# Designing a minibinder against a phage virion morphogenesis protein

Target, phage virion morphogenesis protein: MRMTTTLSGDFPELQKKLAGLSGINRSALMKDVAEGLRSTTMDRFRSRKSPEGKPWPVSLREQEGQGITLTQTTRLKQSIRAIADSTGAAVGTNTIYAATHQYGDERTIRAKKAKYLRFRYKGVWVTAKRVTIHIPARPFLGISDEDLQEIRSEVEYAVRRA

Starting binder: QDIDDLRRQEGRFLLIPEPLLFYLLTGDEEAAEEAWREIRRRYPPSMRRKAAENFERFRRFVRR

Here is the predicted structure of the unmutated complex.
Amino acid sequence: MRMTTTLSGDFPELQKKLAGLSGINRSALMKDVAEGLRSTTMDRFRSRKSPEGKPWPVSLREQEGQGITLTQTTRLKQSIRAIADSTGAAVGTNTIYAATHQYGDERTIRAKKAKYLRFRYKGVWVTAKRVTIHIPARPFLGISDEDLQEIRSEVEYAVRRA
Amino acid sequence: QDIDDLRRQEGRFLLIPEPLLFYLLTGDEEAAEEAWREIRRRYPPSMRRKAAENFERFRRFVRR
Repeated sequence: MRMTTTLSGDFPELQKKLAGLSGINRSALMKDVAEGLRSTTMDRFRSRKSPEGKPWPVSLREQEGQGITLTQTTRLKQSIRAIADSTGAAVGTNTIYAATHQYGDERTIRAKKAKYLRFRYKGVWVTAKRVTIHIPARPFLGISDEDLQEIRSEVEYAVRRA
Repeated sequence: QDIDDLRRQEGRFLLIPEPLLFYLLTGDEEAAEEAWREIRRRYPPSMRRKAAENFERFRRFVRR
């Protein structure tokens, strides 16, 4: 939905209200926006879909324990914070593996002082000095169409209350 | 301070600056583009593609 429809309708009135927003608590508005984004961000851990609605890749069993575990994903969800001030809104986390969850990564595991790694790959035991695994992206941060609609509604509400 | 500092935290935060919200929601596309050019430089290079995707989604939403 657009905040404006035609030049004869809502657009000039909304612009006048936005210009007169000295009465709006901008910090509170940004906080509401950030909390809404936090809510939909956490929902993506439940739905296991990206902000664009694409399903997250299914975990590969042979790589379990060498990528992002179910326990780490749960802790990541629980660490999502909303932060806001008069200059903007943010949603995210200080959890160190968040970027790997969001963007994926390539990770190389090397045999320590032991000579070789021993692991299963496609149902067969394999021995190697190193293994490189690909961690697929499982995006949780982003702005969906639903997020944009909610942000618009929150701004409209704040404008009407001013 | 705090929001600008978060832009440097290596892609663990999604940010929506207030000026972009207001400009995009009023339909002033020229102002939104200028605000985006200013904000884009505040993102680390690794985040710029995703931030640009989010801005484009915002722009399409405003144009509808």

All structures and binding effects described here are computed predictions, not measurements.

## 1. Glu18→His

Problem: The binder's Glu18 forms a salt bridge with target Arg26, touches Met30 and shares a backbone hydrogen bond with Thr87. What does histidine do here?

Solution: Computed binding goes down, so the starting design remains the current lead. His18 only grazes target Thr87 and Gly88, probably because it lacks the negative charge that pairs with Arg26.

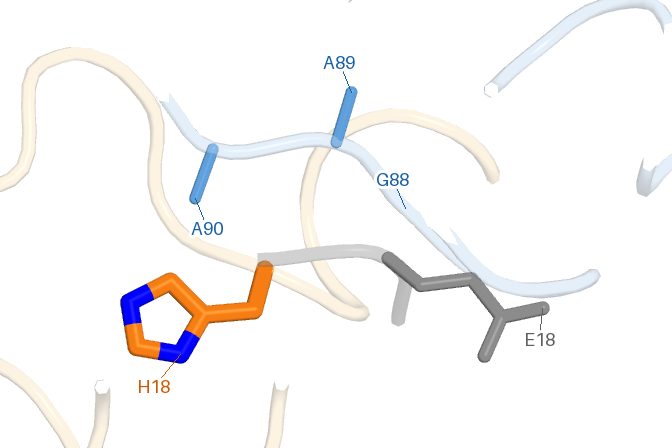
Glu18→His near target Gly88, Ala89 and Ala90, with the old side chain gray, the new one orange and target residues blue. The close-ups each come from a single predicted structure, whose polar contacts are dashed; the text follows the consensus of the predictions, so the two can differ.

## 2. Phe13→Leu

Problem: Phe13, on the binder's strand, lies against target Ile83, Val91, Gly92 and Thr93. How does leucine compare?

Solution: It brings a predicted loss. The binder shifts and Leu13 makes only faint contacts, suggesting that a flat ring covers these target strands better.

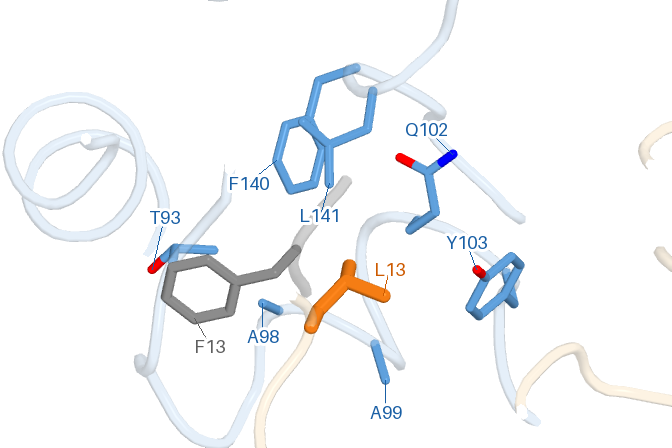
Phe13→Leu with target Thr93, Tyr103 and Leu141.

## 3. Phe61→Asp

Problem: Phe61, in the binder's third helix, rests on target Leu148, Gln149 and Arg152. What follows with aspartate?

Solution: The mutant is predicted to bind more weakly. Asp61 scarcely reaches target Ile143 and Leu148; a short, charged side chain likely suits these nonpolar neighbors poorly.

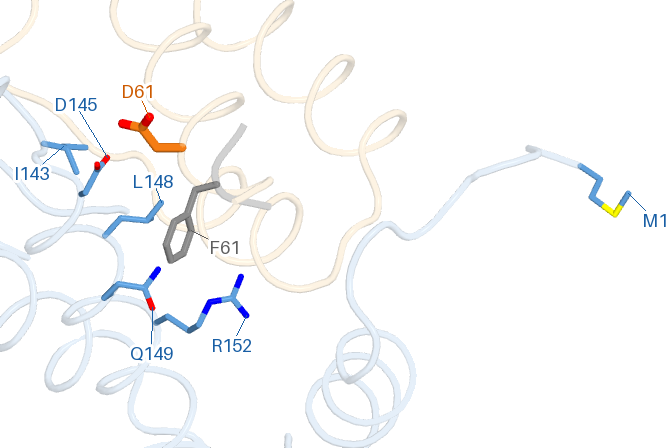
Phe61→Asp beside target Leu148, Gln149 and Arg152.

## 4. Arg57→Tyr

Problem: In the same binder helix, Arg57 pairs with target Asp145, touches Ser144 and hydrogen-bonds to the Ile143 backbone. How does tyrosine fare?

Solution: Computed binding falls. Tyr57 keeps the hydrogen bond and leans on target Ile143. Losing the charge may be the cost, even though binder Arg64 now pairs with target Asp145.

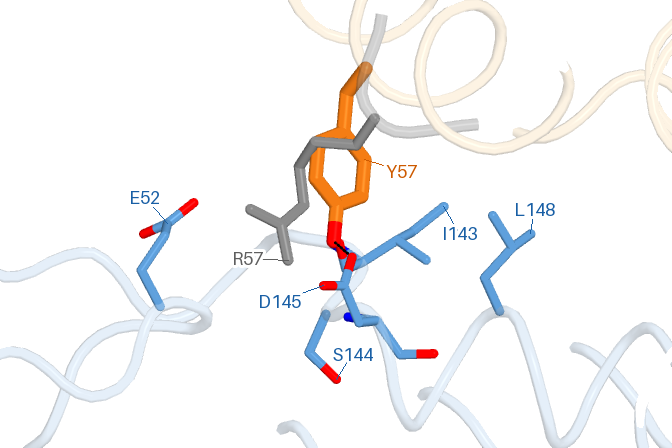
Arg57→Tyr near target Ile143, Ser144 and Asp145.

## 5. Pro19→Leu

Problem: Pro19, in the binder's first helix, just brushes target Thr87. What is leucine's effect?

Solution: The result is a predicted loss. Leu19 reaches target Leu14, and the binder repositions, adding other contacts. These additions do not explain the decline.

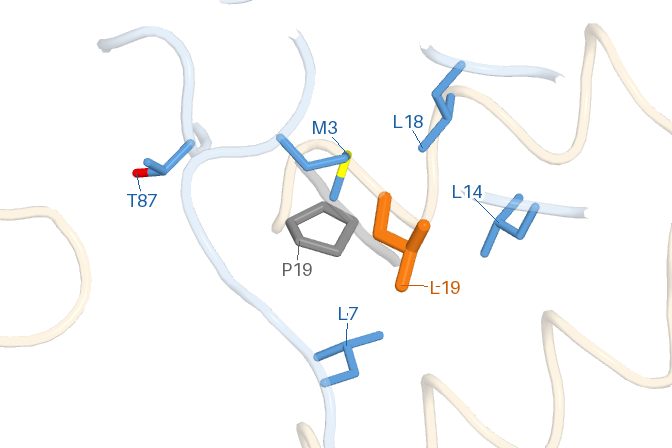
Pro19→Leu with target Leu14, Leu18 and Thr87.

## 6. Phe13→Ile

Problem: The binder's Phe13 covers target Ile83 and Val91 through Thr93. What happens with isoleucine?

Solution: Predicted binding weakens. The binder moves, and Ile13 settles against target Ala90 alone. Hydrophobicity apparently cannot replace the ring's breadth.

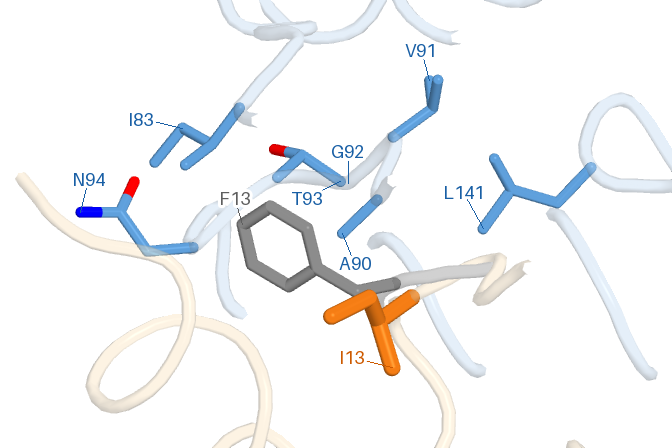
Phe13→Ile near target Ile83 and Ala90 through Thr93.

## 7. Arg12→Phe

Problem: Arg12, on the binder's strand, shares a backbone hydrogen bond with target Thr93 and touches Ala98. How does phenylalanine compare?

Solution: Computed binding goes up, and this mutant becomes the current lead. In a shifted pose, Phe12 keeps the bond and nestles among target Ala98, Ala99, Gln102, Tyr103, Phe140 and Leu141. This largely nonpolar pocket probably prefers a ring to a charge.

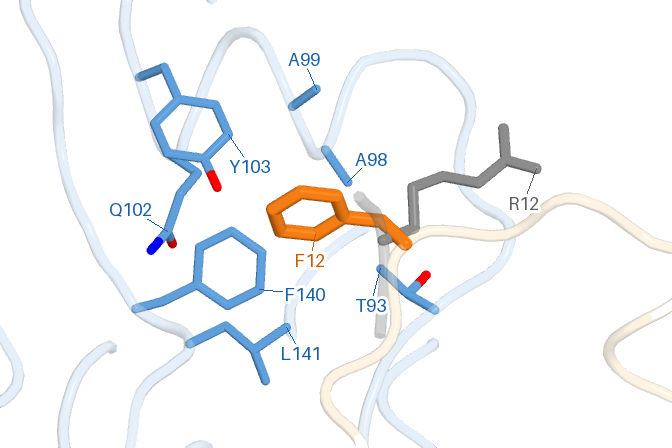
Arg12→Phe among target Ala98, Tyr103, Phe140 and Leu141.

## 8. Leu15→Val

Problem: Leu15, also on the binder's strand, lightly touches target Ala89 and Ala90. What does valine do?

Solution: It gives a predicted loss. Val15 makes the same light contacts, leaving the cause unclear, although binder Ile16 parts from target Leu37.

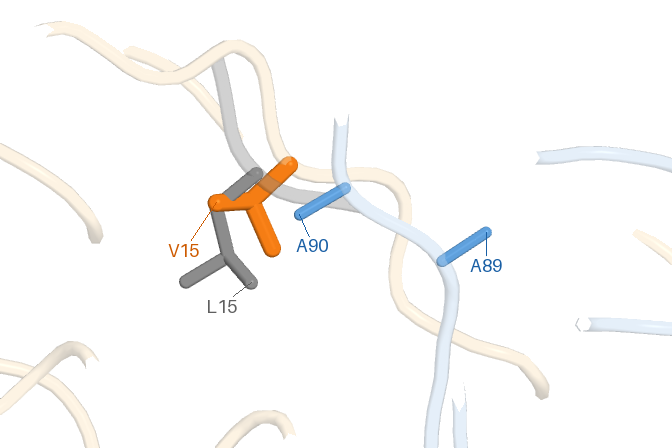
Leu15→Val beside target Ala89 and Ala90.

## 9. Phe13→Met

Problem: In the current lead, Phe13 contacts target Ile83 and Ala90 through Thr93. How does methionine fare?

Solution: Computed binding drops sharply. Met13 merely skims target Val91, Gly92 and Leu141. A flexible chain seems a poor substitute for a rigid, flat face.

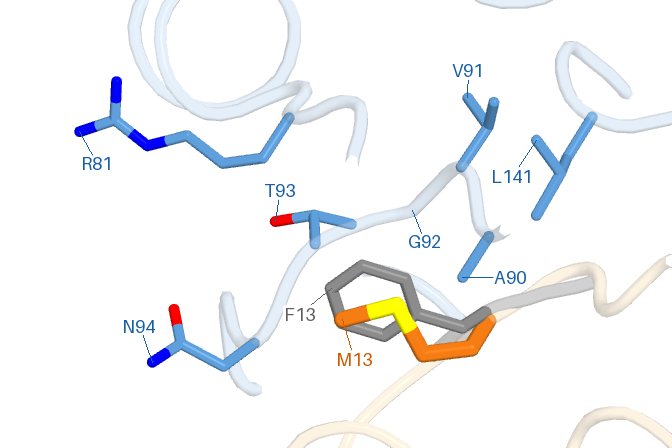
Phe13→Met with target Val91, Gly92 and Leu141.

## 10. Arg64→Val

Problem: The binder's terminal Arg64 forms a salt bridge with target Asp145. What follows with valine?

Solution: The predicted loss is large. Val64 finds no lasting contact, and several distant contacts rearrange. Removing the charge pair is the likeliest cause.

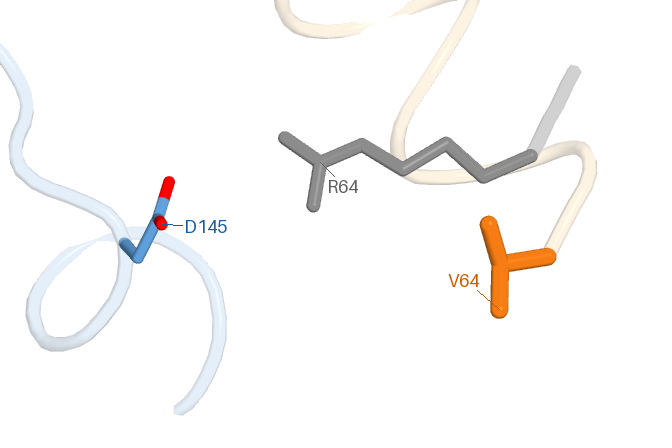
Arg64→Val near target Asp145.

## 11. Phe12→Trp

Problem: The binder's Phe12 occupies the pocket around target Ala98, Tyr103 and Phe140. What is tryptophan's effect?

Solution: This mutant is predicted to bind far more weakly. No reliable bound arrangement emerges, so its contacts are unknown. The double ring may be too large for the pocket.

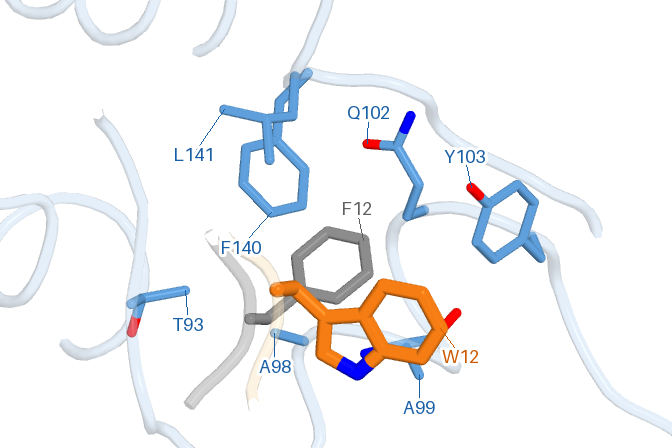
Phe12→Trp with target Ala98, Tyr103 and Phe140.

## 12. Phe13→Thr

Problem: The binder's Phe13 spans target Ile83 and Ala90 through Thr93. What happens with threonine, a common strand residue?

Solution: Computed binding goes down steeply. Thr13 has only glancing contacts. Like leucine, isoleucine and methionine, it presumably cannot cover the surface as the ring does.

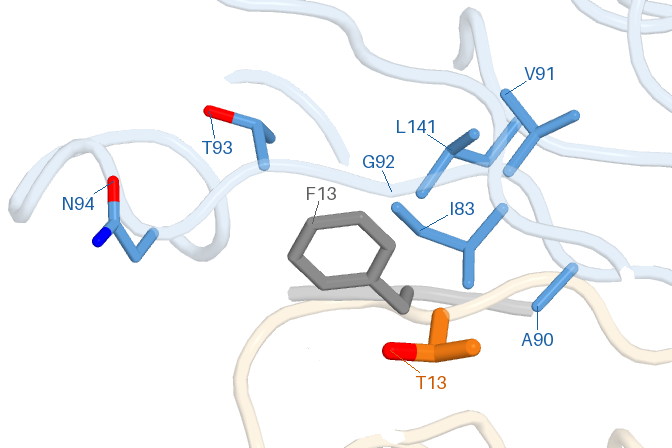
Phe13→Thr near target Ala90, Val91 and Gly92.

## 13. Lys50→Phe

Problem: Lys50, in the binder's third helix, hydrogen-bonds to target Tyr103. What does phenylalanine do here?

Solution: It yields a predicted gain and joins Phe12 in the current lead. Phe50 lies against target Tyr103, Leu141 and Gly142. Burying this patch is probably worth more than the lysine's hydrogen bond.

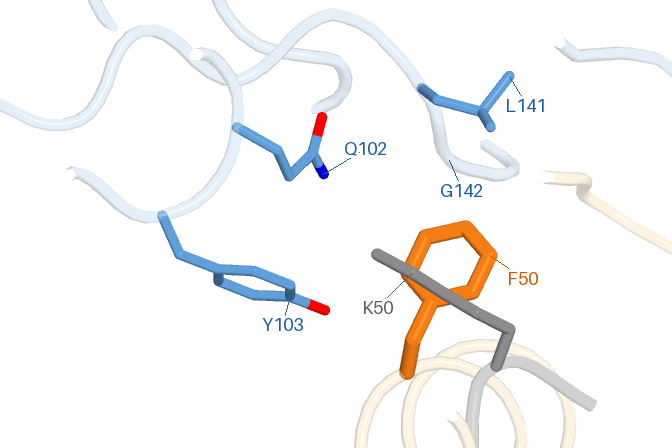
Lys50→Phe beside target Tyr103, Leu141 and Gly142.

## 14. Glu10→Phe

Problem: Glu10, in the loop before the binder's strand, makes a backbone hydrogen bond to target Asn94. How does phenylalanine fare?

Solution: The mutant is predicted to bind more tightly and becomes the current lead. Phe10 covers target Arg81, Ile83, Val91, Gly92 and Thr93, while binder Phe13 gives up the last three. A ring may reach this surface better from position 10.

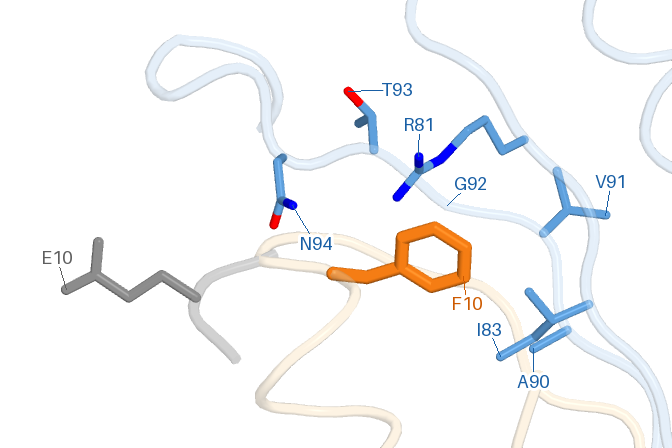
Glu10→Phe with target Arg81, Ile83 and Val91 through Thr93.

## 15. Asn54→Gln

Problem: Asn54, in the binder's third helix, touches target Ile143 and hydrogen-bonds to its backbone. How does glutamine compare?

Solution: Computed binding is about level, and the current lead stays. Gln54 touches target Gly142 and preserves the bond, so either amide appears to serve.

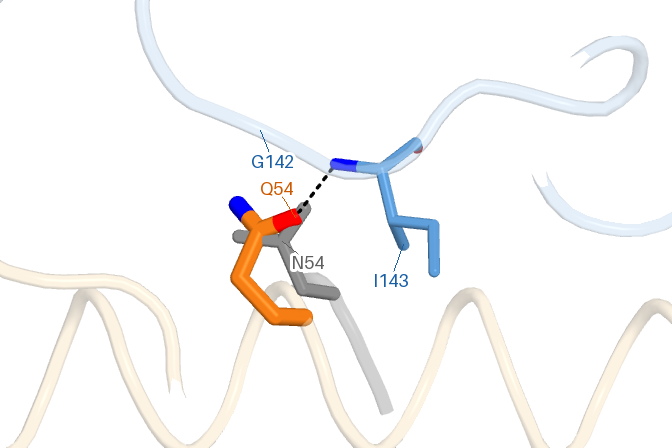
Asn54→Gln near target Gly142 and Ile143.

## 16. Gln9→Asn

Problem: The binder's loop residue Gln9 makes a backbone hydrogen bond to target Asn94. What follows with asparagine?

Solution: Predicted binding is essentially unchanged, and Gln9 is retained. Asn9 only brushes target Ile83 and Asn94, suggesting that the bond contributes little.

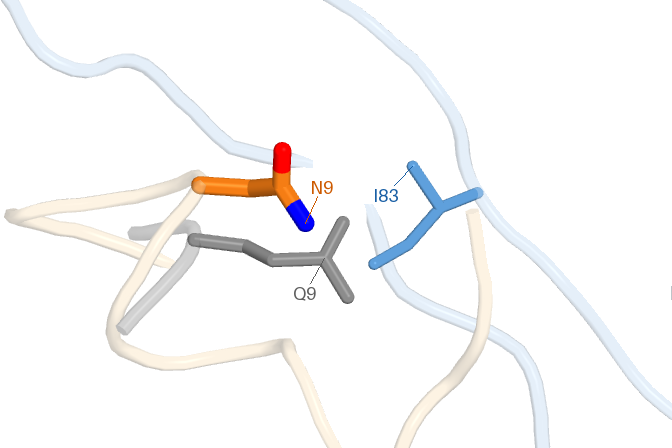
Gln9→Asn beside target Ile83.

## 17. Gln9→His

Problem: What if histidine replaces that same binder Gln9, with its bond to target Asn94?

Solution: Computed binding holds steady, so the change is not kept. His9 rests on target Ile83 instead, perhaps exchanging one modest contact for another.

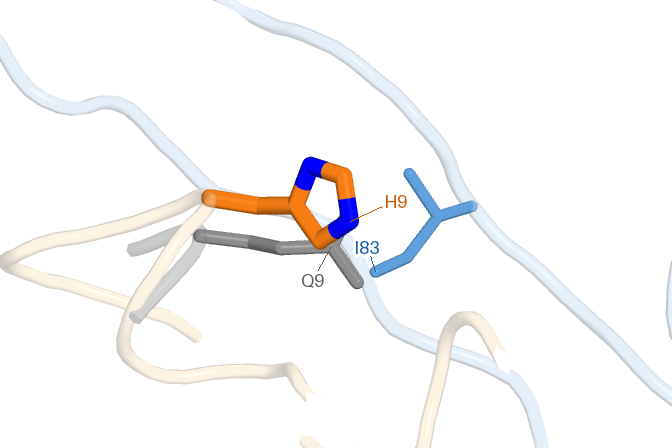
Gln9→His beside target Ile83.

## 18. Phe50→Val

Problem: The binder's Phe50 contacts target Tyr103, Leu141 and Gly142. What is valine's effect?

Solution: A predicted loss follows. Val50 makes no consistent contact with the target; although nonpolar, it is probably too short to reach the patch.

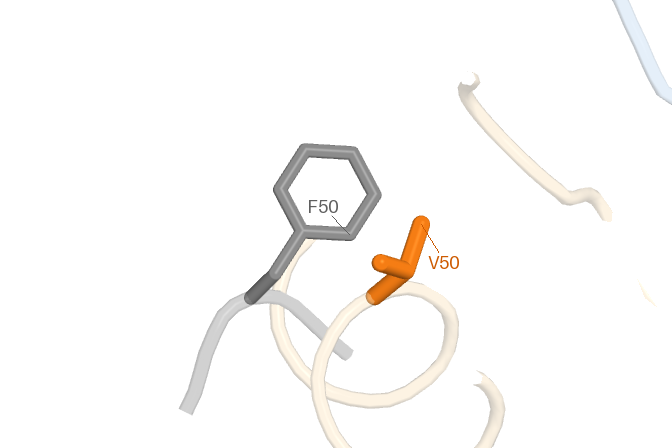
Phe50→Val, with no target residue near enough to show.

## 19. Phe22→Ser

Problem: Phe22, in the binder's first helix, leans on target Leu18 and Leu21. What happens with serine?

Solution: Computed binding stays about the same, and the current lead stands. Ser22 has no stable target contact, which suggests that the ring adds little here.

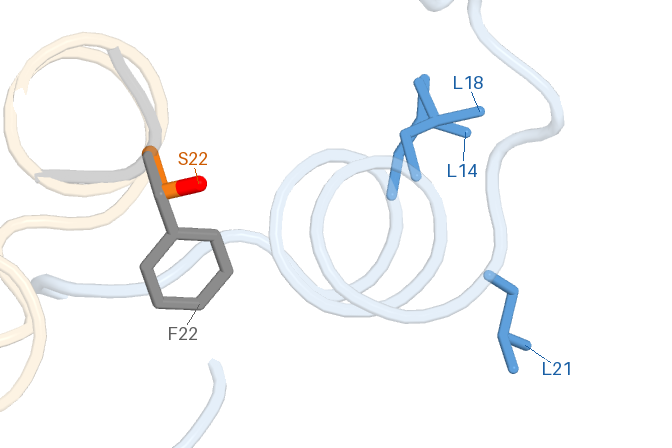
Phe22→Ser near target Leu14, Leu18 and Leu21.

## The best design and what the target wants

The best design carries Glu10→Phe/Arg12→Phe/Lys50→Phe and is predicted to bind far more tightly than the start.

Its sequence: QDIDDLRRQFGFFLLIPEPLLFYLLTGDEEAAEEAWREIRRRYPPSMRRFAAENFERFRRFVRR

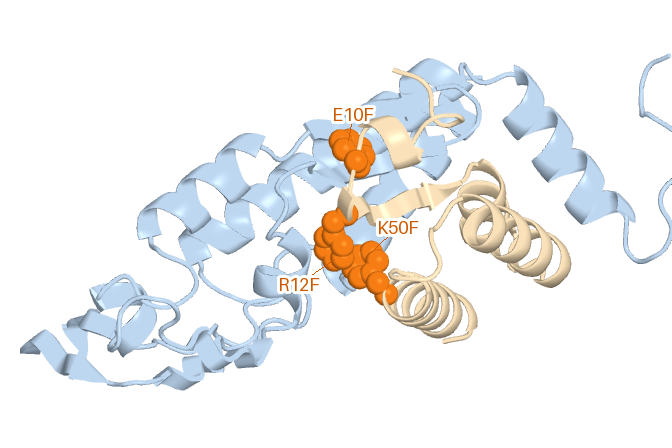
The final complex, with the target pale blue, the binder pale orange and the side chains of Glu10→Phe/Arg12→Phe/Lys50→Phe as orange spheres.

The predictions favor a binder whose strand pairs with the backbone of target Ala89, Val91 and Thr93, supported by phenylalanines. Binder position 10 covers the target strands around Ile83, position 12 fills the pocket by target Ala98 and Phe140, and position 50 reaches target Tyr103 and Leu141. Binder Phe61 adds a ring against target Leu148. Binder Phe13 outperforms every replacement tried, though all are tested before Phe10 takes over much of its surface.

The predictions also favor complementary charges: binder Glu18 opposite target Arg26, and binder Arg57 and Arg64, which in the best design pair with target Glu52 and Asp145 respectively. Binder positions 9, 22 and 54 tolerate the changes tried.

On the binder, the predictions argue against removing those charges, replacing the rings at 13, 50 or 61 with smaller side chains, or enlarging Phe12 to tryptophan. They also disfavor Leu15→Val and Pro19→Leu, for reasons the contacts leave open.